The target is a DUF3768 domain-containing protein from Alphaproteobacteria.

Target sequence: MTNYKEQNTNILQSQIIVALNDRLRKYGVGGRIVMTQGIAALQQSVIHDIVQAIRSFNSFTEENDPHAEHDFGFVQIGQHSVFWKIDYYDESLSMHSPDKADPNVTVRVMTIMLADEY

Starting binder sequence: MLDIEVRRDGDIIIYEIYDERTGDRYEIYYDENTGFASLWYINADGDLYAYFFDDGELLQEIRL

Predicted structure:
């Protein structure tokens, strides 16, 4: 058995996960988007700016994205500090996804929240 | 007058529509491989509506 085949499989899965996460964040396809009550209570122009900043977010670093999956980030809009995060559920929404690289068995959910709600 | 631009990002077709008369904007994202789509409507007042589809069936609506 070769470490090479296992390592290549992990690299391909990571690339698939990033692509699926980026599609949901940038384009709203392949998952669900939810907002906390704190976000939903903001003025609509602020919510719009938050959403557009998340969709255009590209400031992933080794420090803030250590697994290189593009599943978490921070944006600042005026005085509002906002986190966004993608979680992976099974089809019943009751447990973690059995395989987050497989969209056929995964429900992706992106949650947008105030930093003090995290 | 509607300003309409169409572009692609891989399997995703992107329609960007701006109504110069009202300031309304529409963004449509269509995944050719899966049939998922989203429609983002941003009116001139700053209201944002998002609609999410699977093979033309509405799955979710979010008013922001």
């Amino acid at each position: 058995m070769t470490n090479y085949k296992e390592q290549n499989t992990n690299i391909l899965q990571s690339q698939i996960i990033v692509a699926l996460n980026d599609r949901l964040r940038k384009y709203g396809v392949g998952g669900r988007i939810v907002m906390t009550q704190g976000i939903a209570a903001l003025q609509q122009s602020v919510i719009h700016d938050i959403v557009q900043a998340i969709r255009s977010f590209n400031s992933f670093t080794e420090e803030n994205d250590p697994h290189a999956e593009h599943d978490f980030g921070f944006v600042q809009i005026g005085q509002h500090s906002v986190f966004w995060k993608i979680d992976y559920y099974d089809e019943s929404l009751s447990m973690h996804s059995p395989d987050k690289a497989d969209p056929n068995v995964t429900v992706r959910v992106m949650t947008i929240m105030l930093a003090d709600e995290y | 007058m509607l300003d309409i631009e169409v572009r692609r990002d891989g399997d995703i077709i992107i329609y960007e529509i701006y109504d110069e008369r009202t300031g309304d904007r529409y963004e449509i994202y269509y995944d050719e491989n899966t049939g998922f789509a989203s429609l983002w409507y941003i009116n001139a007042d700053g209201d944002l509506y998002a609609y999410f589809f699977d093979d033309g069936e509405l799955l979710q609506e979010i008013r922001l």

All structures and binding effects here are computed predictions, so experiments might show something different.

## Variant 1: R63K

Problem: What does R63K, an exchange of positive side chains on the binder's strand 6, do?

Solution: The variant ranks about the same as the starting design, which remains the parent. R63 only grazes target Q44, suggesting there is little to lose, though the variant cannot be placed reliably on the target.

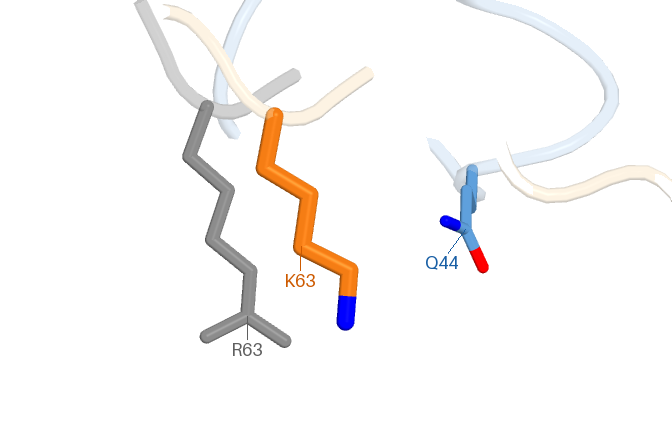
R63K beside target Q44, with the old side chain gray, the new one orange and the target blue. Dashes in these pictures mark polar contacts in a single prediction; the text follows the consensus of the predictions, so the two can differ.

## Variant 2: R25N

Problem: How does R25N, which removes a charge from strand 3, fare?

Solution: The predicted effect is neutral, and the parent stays. R25 has only marginal contact with target Q52. The variant's pose is uncertain, leaving the asparagine's role unknown.

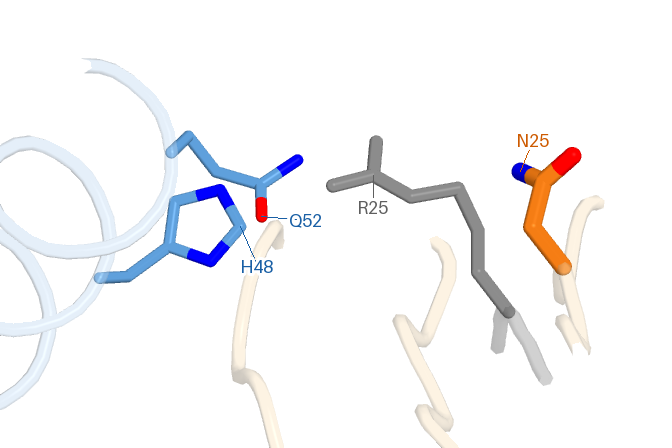
R25N with target H48 and Q52.

## Variant 3: R25T

Problem: What about R25T, with a short, branched side chain at the same position?

Solution: Predicted binding is essentially unchanged, so R25 is retained. Threonine makes no lasting target contact, which suggests that the arginine's brush with target Q52 contributes little.

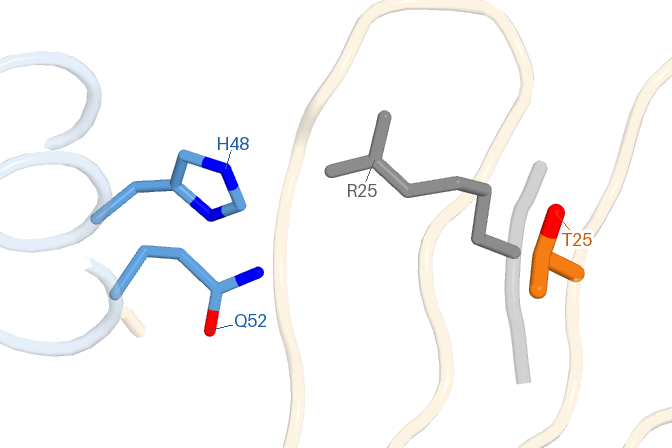
R25T with target H48 and Q52.

## Variant 4: I12Y

Problem: What happens when I12Y puts an aromatic ring on strand 2?

Solution: The variant is predicted to bind more weakly and is dropped. I12 rests against target Y27, whereas the tyrosine variant has no dependable pose. A bulkier side chain may crowd this spot, where binder D9, I14 and Y29 also meet that target ring.

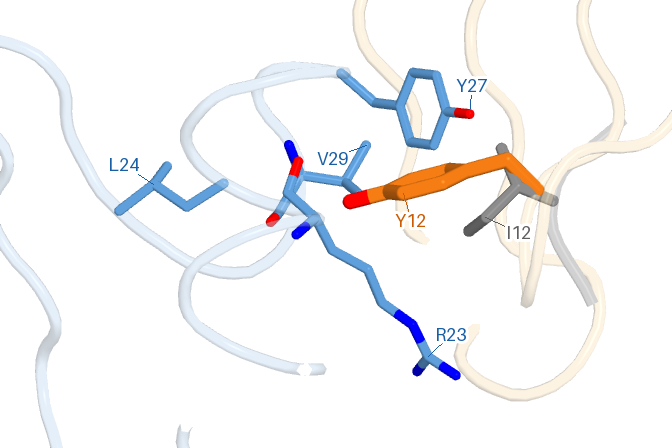
I12Y, laid onto the parent's pose, with target R23, L24, Y27 and V29.

## Variant 5: F52Q

Problem: F52Q trades a hydrophobic ring on strand 5 for a polar amide. How does the interface respond?

Solution: The modelled interface improves, and this variant becomes the parent. F52 lies against target G28 and I33; Q52 instead hydrogen-bonds to the target backbone at G28, G31 and I33. An amide can satisfy exposed backbone groups as a phenyl ring cannot, which probably explains the gain.

Elsewhere, binder S38 gains contact with target G28. Binder W40 loses its hydrogen bond to target Y27 and its contact with R55, and binder L64 loses its backbone hydrogen bond to target Q44.

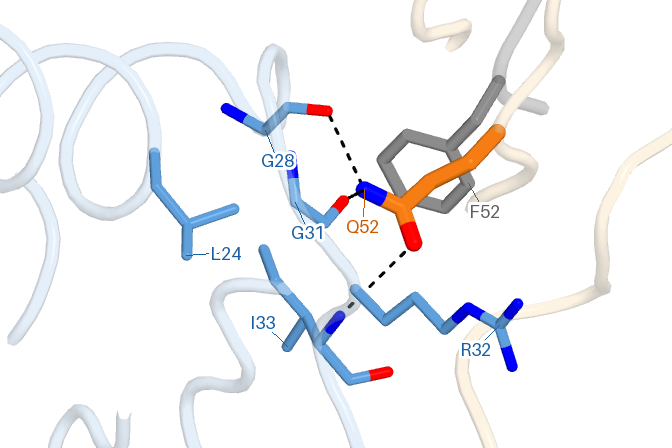
F52Q with target G28, G31, R32 and I33.

## Variant 6: D47A

Problem: Does removing a negative charge from strand 5 with D47A matter?

Solution: The ranking hardly moves, and the parent is kept. Alanine sits against target Q44 as aspartate does, and binder W40 regains contact with target R55. The carboxylate appears dispensable.

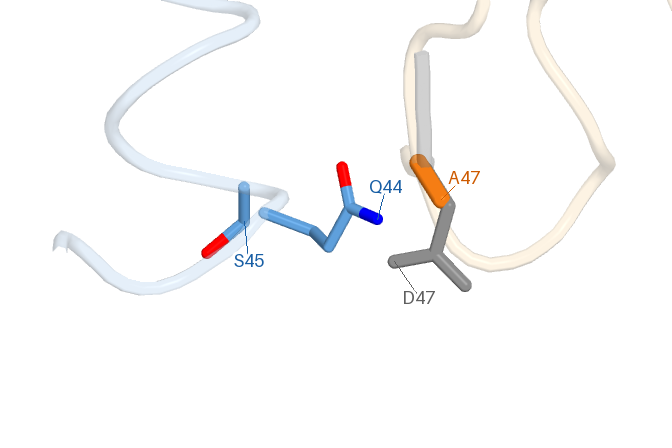
D47A with target Q44 and S45.

## Variant 7: W40K

Problem: What follows when W40K places a flexible, charged side chain on strand 4?

Solution: The mutation is predicted to destabilize the complex greatly and is discarded. In the parent, W40 covers target I33 and V51; with lysine, no reliable pose emerges. A slender, charged chain is probably a poor substitute for a broad ring on this hydrophobic patch.

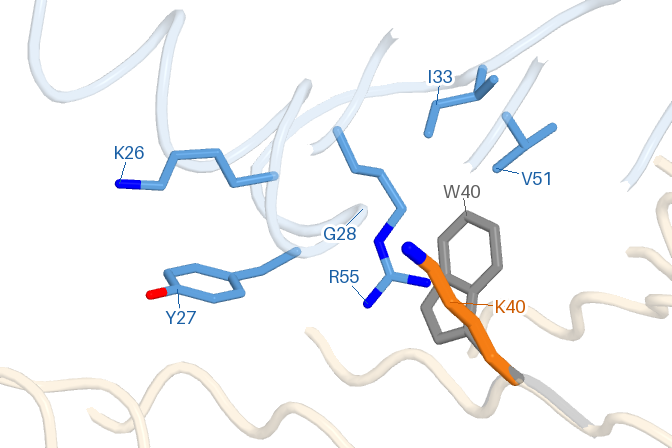
W40K, laid onto the parent's pose, with target Y27, G28, I33, V51 and R55.

## Variant 8: A37F

Problem: How does adding bulk to strand 4 through A37F affect binding?

Solution: Little change is predicted, so A37 stays. Alanine skims target G28 and V29, and phenylalanine only skims V29. The added ring seems to find no useful surface to cover.

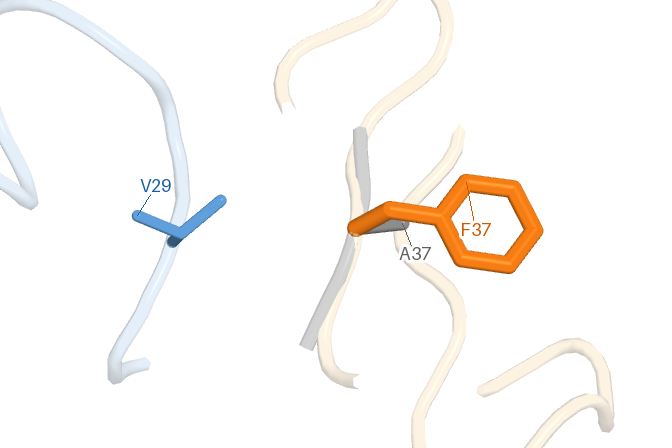
A37F with target V29.

## Variant 9: Q60A

Problem: What is the effect of Q60A, which strips an amide from strand 6?

Solution: The variant ranks level with the parent and is not adopted. Q60 hydrogen-bonds to the backbone of target I33, while alanine has no persistent contact. Binder Y29 also stops leaning on target R55. These losses may be offset by binder W40, which gains packing against target Y27 and R55 and a hydrogen bond to the Y27 backbone.

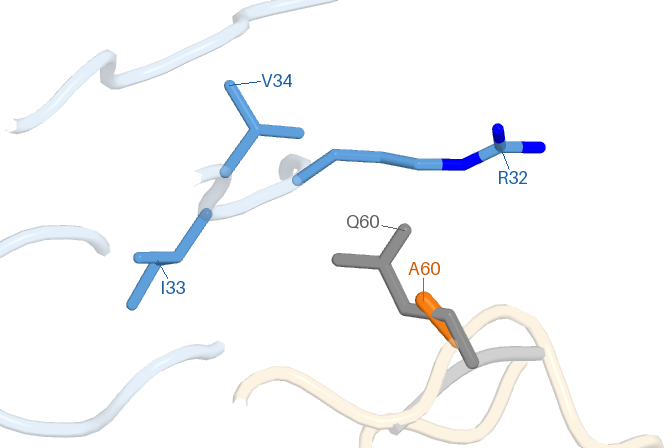
Q60A with target R32, I33 and V34.

## Variant 10: L48Q

Problem: L48Q makes a hydrophobic position on strand 5 polar. What results?

Solution: The modelled interface is about as good as before, and the parent stands. L48 contacts target H48 and V51. Glutamine gives up V51 but hydrogen-bonds to H48 and, through its own backbone, to target Q44. Binder W40 and L64 gain contacts while Y29, I42 and D47 lose some, so the changes plausibly cancel.

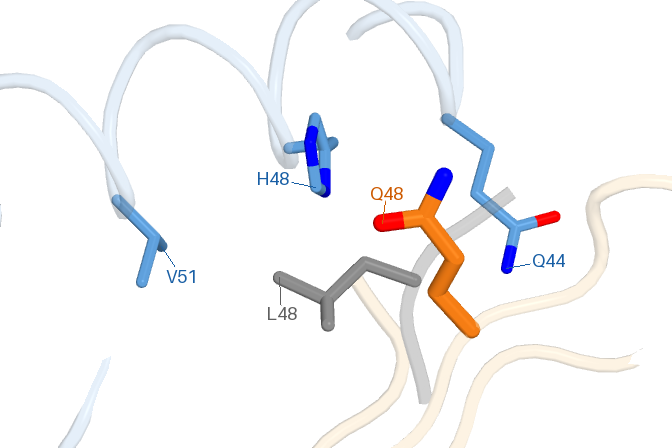
L48Q with target Q44, H48 and V51.

## Variant 11: F36E+A50L

Problem: How does F36E+A50L fare, with an acid on strand 4 and a larger hydrophobic residue on strand 5?

Solution: The variant is predicted to bind more tightly, and both mutations enter the parent. F36 lies on target V29 and G30, which E36 only brushes. L50 just reaches target I33, whereas A50 has no regular contact.

Binder W40 gains packing against target Y27 and G28 and a hydrogen bond to the Y27 backbone, while binder Y29, S38 and I42 lose some packing. Glutamate may suit the positive charge of nearby target R23, and leucine may extend the hydrophobic cover, but neither mutation is tested alone.

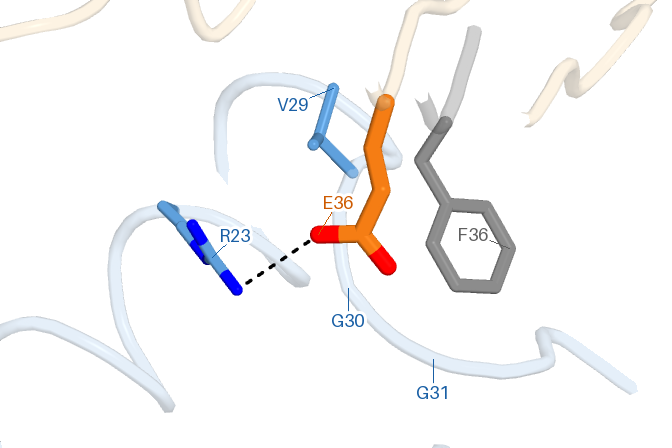
F36E with target R23, V29, G30 and G31.

## Variant 12: G46Y

Problem: What does G46Y do by giving a strand 5 glycine a large side chain?

Solution: The predicted effect is positive, and Y46 is carried forward. Glycine scarcely reaches target H48. Tyrosine spreads over target Q44, S45 and H48, and its backbone hydrogen-bonds to Q44. Covering this helix surface apparently outweighs the contacts lost between binder D47 and target Q44, and between binder L48 and target H48.

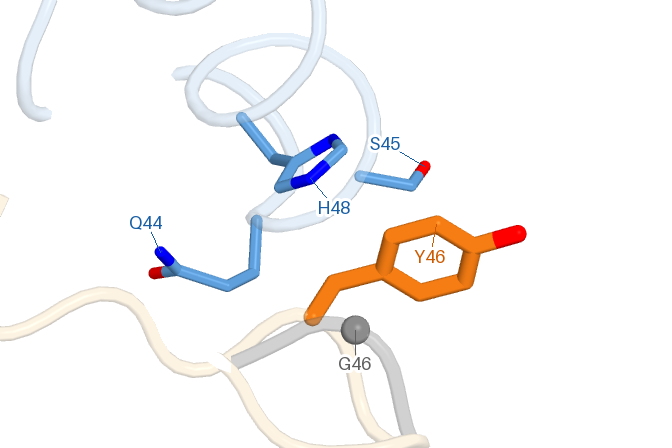
G46Y with target Q44, S45 and H48.

## Variant 13: I62T

Problem: How does I62T, a smaller and more polar choice on strand 6, compare?

Solution: It ranks better and becomes the parent. Both isoleucine and threonine make only glancing contact with target I33, so the contacts do not explain the gain.

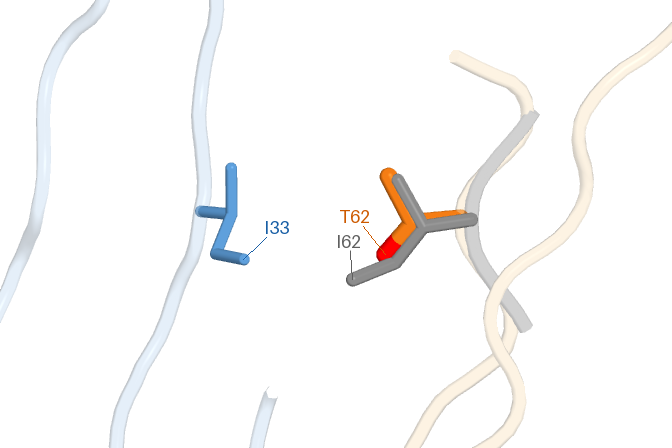
I62T with target I33.

## Variant 14: D31F

Problem: What happens when D31F replaces an acid on strand 3 with an aromatic ring?

Solution: Predicted binding holds steady, and the parent keeps D31. A salt bridge to target R23 gives way to packing against target R23, Y27 and V29. Binder E36 and L50 also gain contacts, but binder D9 loses its hold on target K26 and Y27. The new packing seems to balance the lost polar interactions.

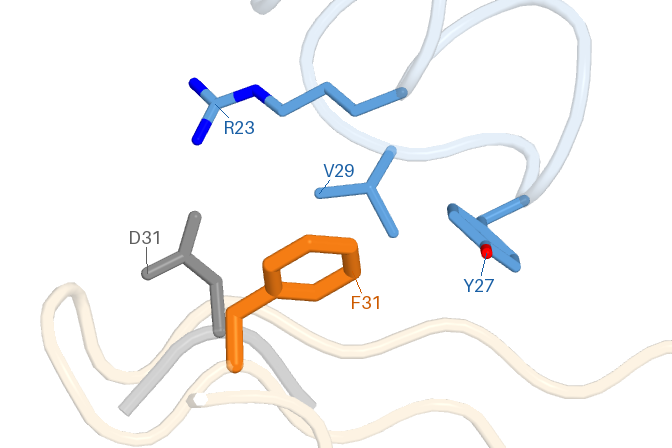
D31F with target R23, Y27 and V29.

## Variant 15: W40Q

Problem: W40Q offers an amide in place of the indole ring on strand 4. What is the outcome?

Solution: The modelled interface deteriorates sharply, so W40 stays. In this parent it hydrogen-bonds to the backbone of target Y27 and nestles among target Y27, G28, I33, V51 and R55. The variant has no trustworthy pose. Glutamine can donate a hydrogen bond but probably cannot fill the space.

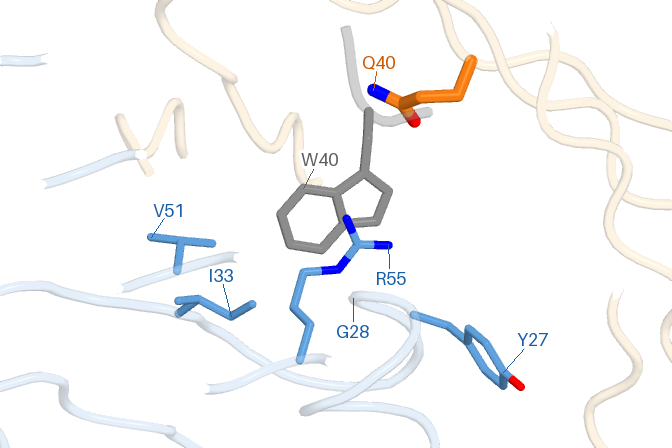
W40Q, laid onto the parent's pose, with target Y27, G28, I33, V51 and R55.

## Variant 16: W40F

Problem: How does W40F, which keeps the position aromatic, perform?

Solution: This variant ranks far worse and is rejected. The binder is modelled in a different pose, with F40 against target Q15, I16 and A19, away from the tryptophan's site. Together with the lysine and glutamine results, this suggests that the site needs the indole's full size, perhaps along with its hydrogen-bond donor.

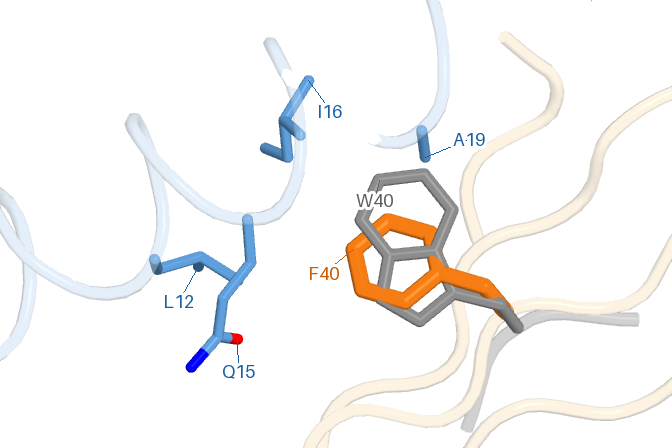
W40F, with the parent laid onto the new pose, beside target L12, Q15, I16 and A19.

## Variant 17: D31E

Problem: D31E keeps the charge on strand 3 and lengthens the side chain by one carbon. What does that do?

Solution: The predicted effect is strongly negative, and D31 is retained. Glutamate preserves the salt bridge to target R23 and adds packing against R23 and V29, while binder Y46 and R63 lose their hydrogen bonds to target Q44. The binder may shift, but the local contacts do not explain so large a drop, especially as the bulkier phenylalanine is tolerated.

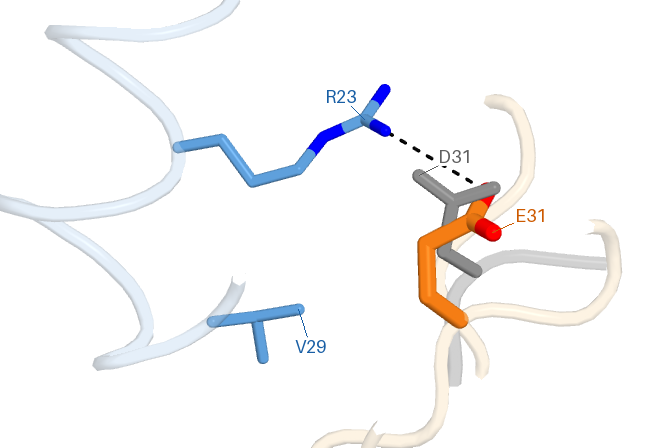
D31E with target R23 and V29.

## Variant 18: I14W

Problem: What comes of enlarging a hydrophobic residue on strand 2 with I14W?

Solution: The variant is predicted to bind much more weakly, and the parent stays. I14 presses against target Y27, whereas tryptophan keeps no stable target contact. Binder I12 gains contact with target R23, and binder R63 loses its hydrogen bond to target Q44. As with I12Y, a large ring probably fits poorly beside target Y27.

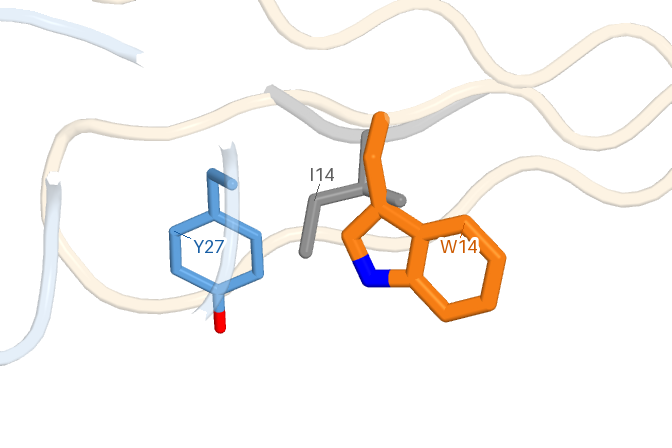
I14W with target Y27.

## What the target wants from a binder

The best design carries F36E+G46Y+A50L+F52Q+I62T. It ranks far better than the start, and its interface is predicted with confidence.

Final binder sequence: MLDIEVRRDGDIIIYEIYDERTGDRYEIYYDENTGEASLWYINADYDLYLYQFDDGELLQETRL

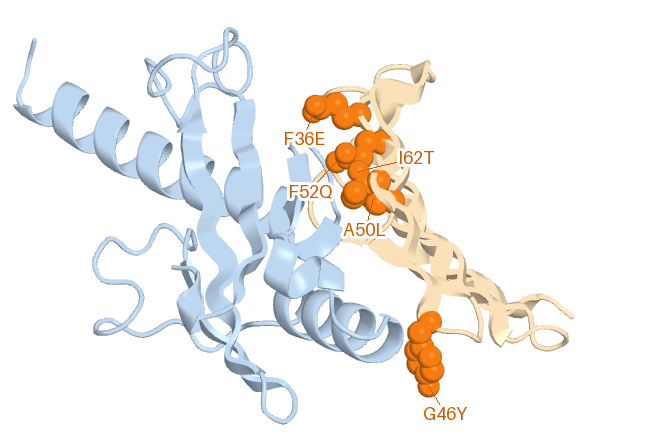
The final complex, with the target pale blue, the binder pale orange and side chains that differ from the start as orange spheres.

The predictions favor tryptophan at binder position 40 as the anchor, spanning target Y27, G28, I33, V51 and R55 and hydrogen-bonding to the Y27 backbone. They also favor compact hydrophobic side chains at binder positions 12 and 14, which join D9 and Y29 around target Y27.

At binder position 52, glutamine is preferred to phenylalanine, probably because it bonds to the target backbone at G28 and G31. At binder position 46, tyrosine is favored, covering target S45 and H48. Binder leucines 48, 50 and 64 meet the hydrophobic surface formed by target I33, M35 and V51. Threonine is preferred at binder position 62, for no evident contact reason.

Acidic binder residues complement the target's positive charges in the final model: D9 pairs with target K26, E27 with target R55, and D31 and E36 with target R23. The benefit of E36 and L50 is shown only jointly. Binder positions 25, 37, 47, 48, 60 and 63 tolerate the substitutions tried, without gain.

The predictions argue against replacing binder W40, putting large aromatic rings at positions 12 or 14, and lengthening D31 to glutamate, however conservative that exchange looks.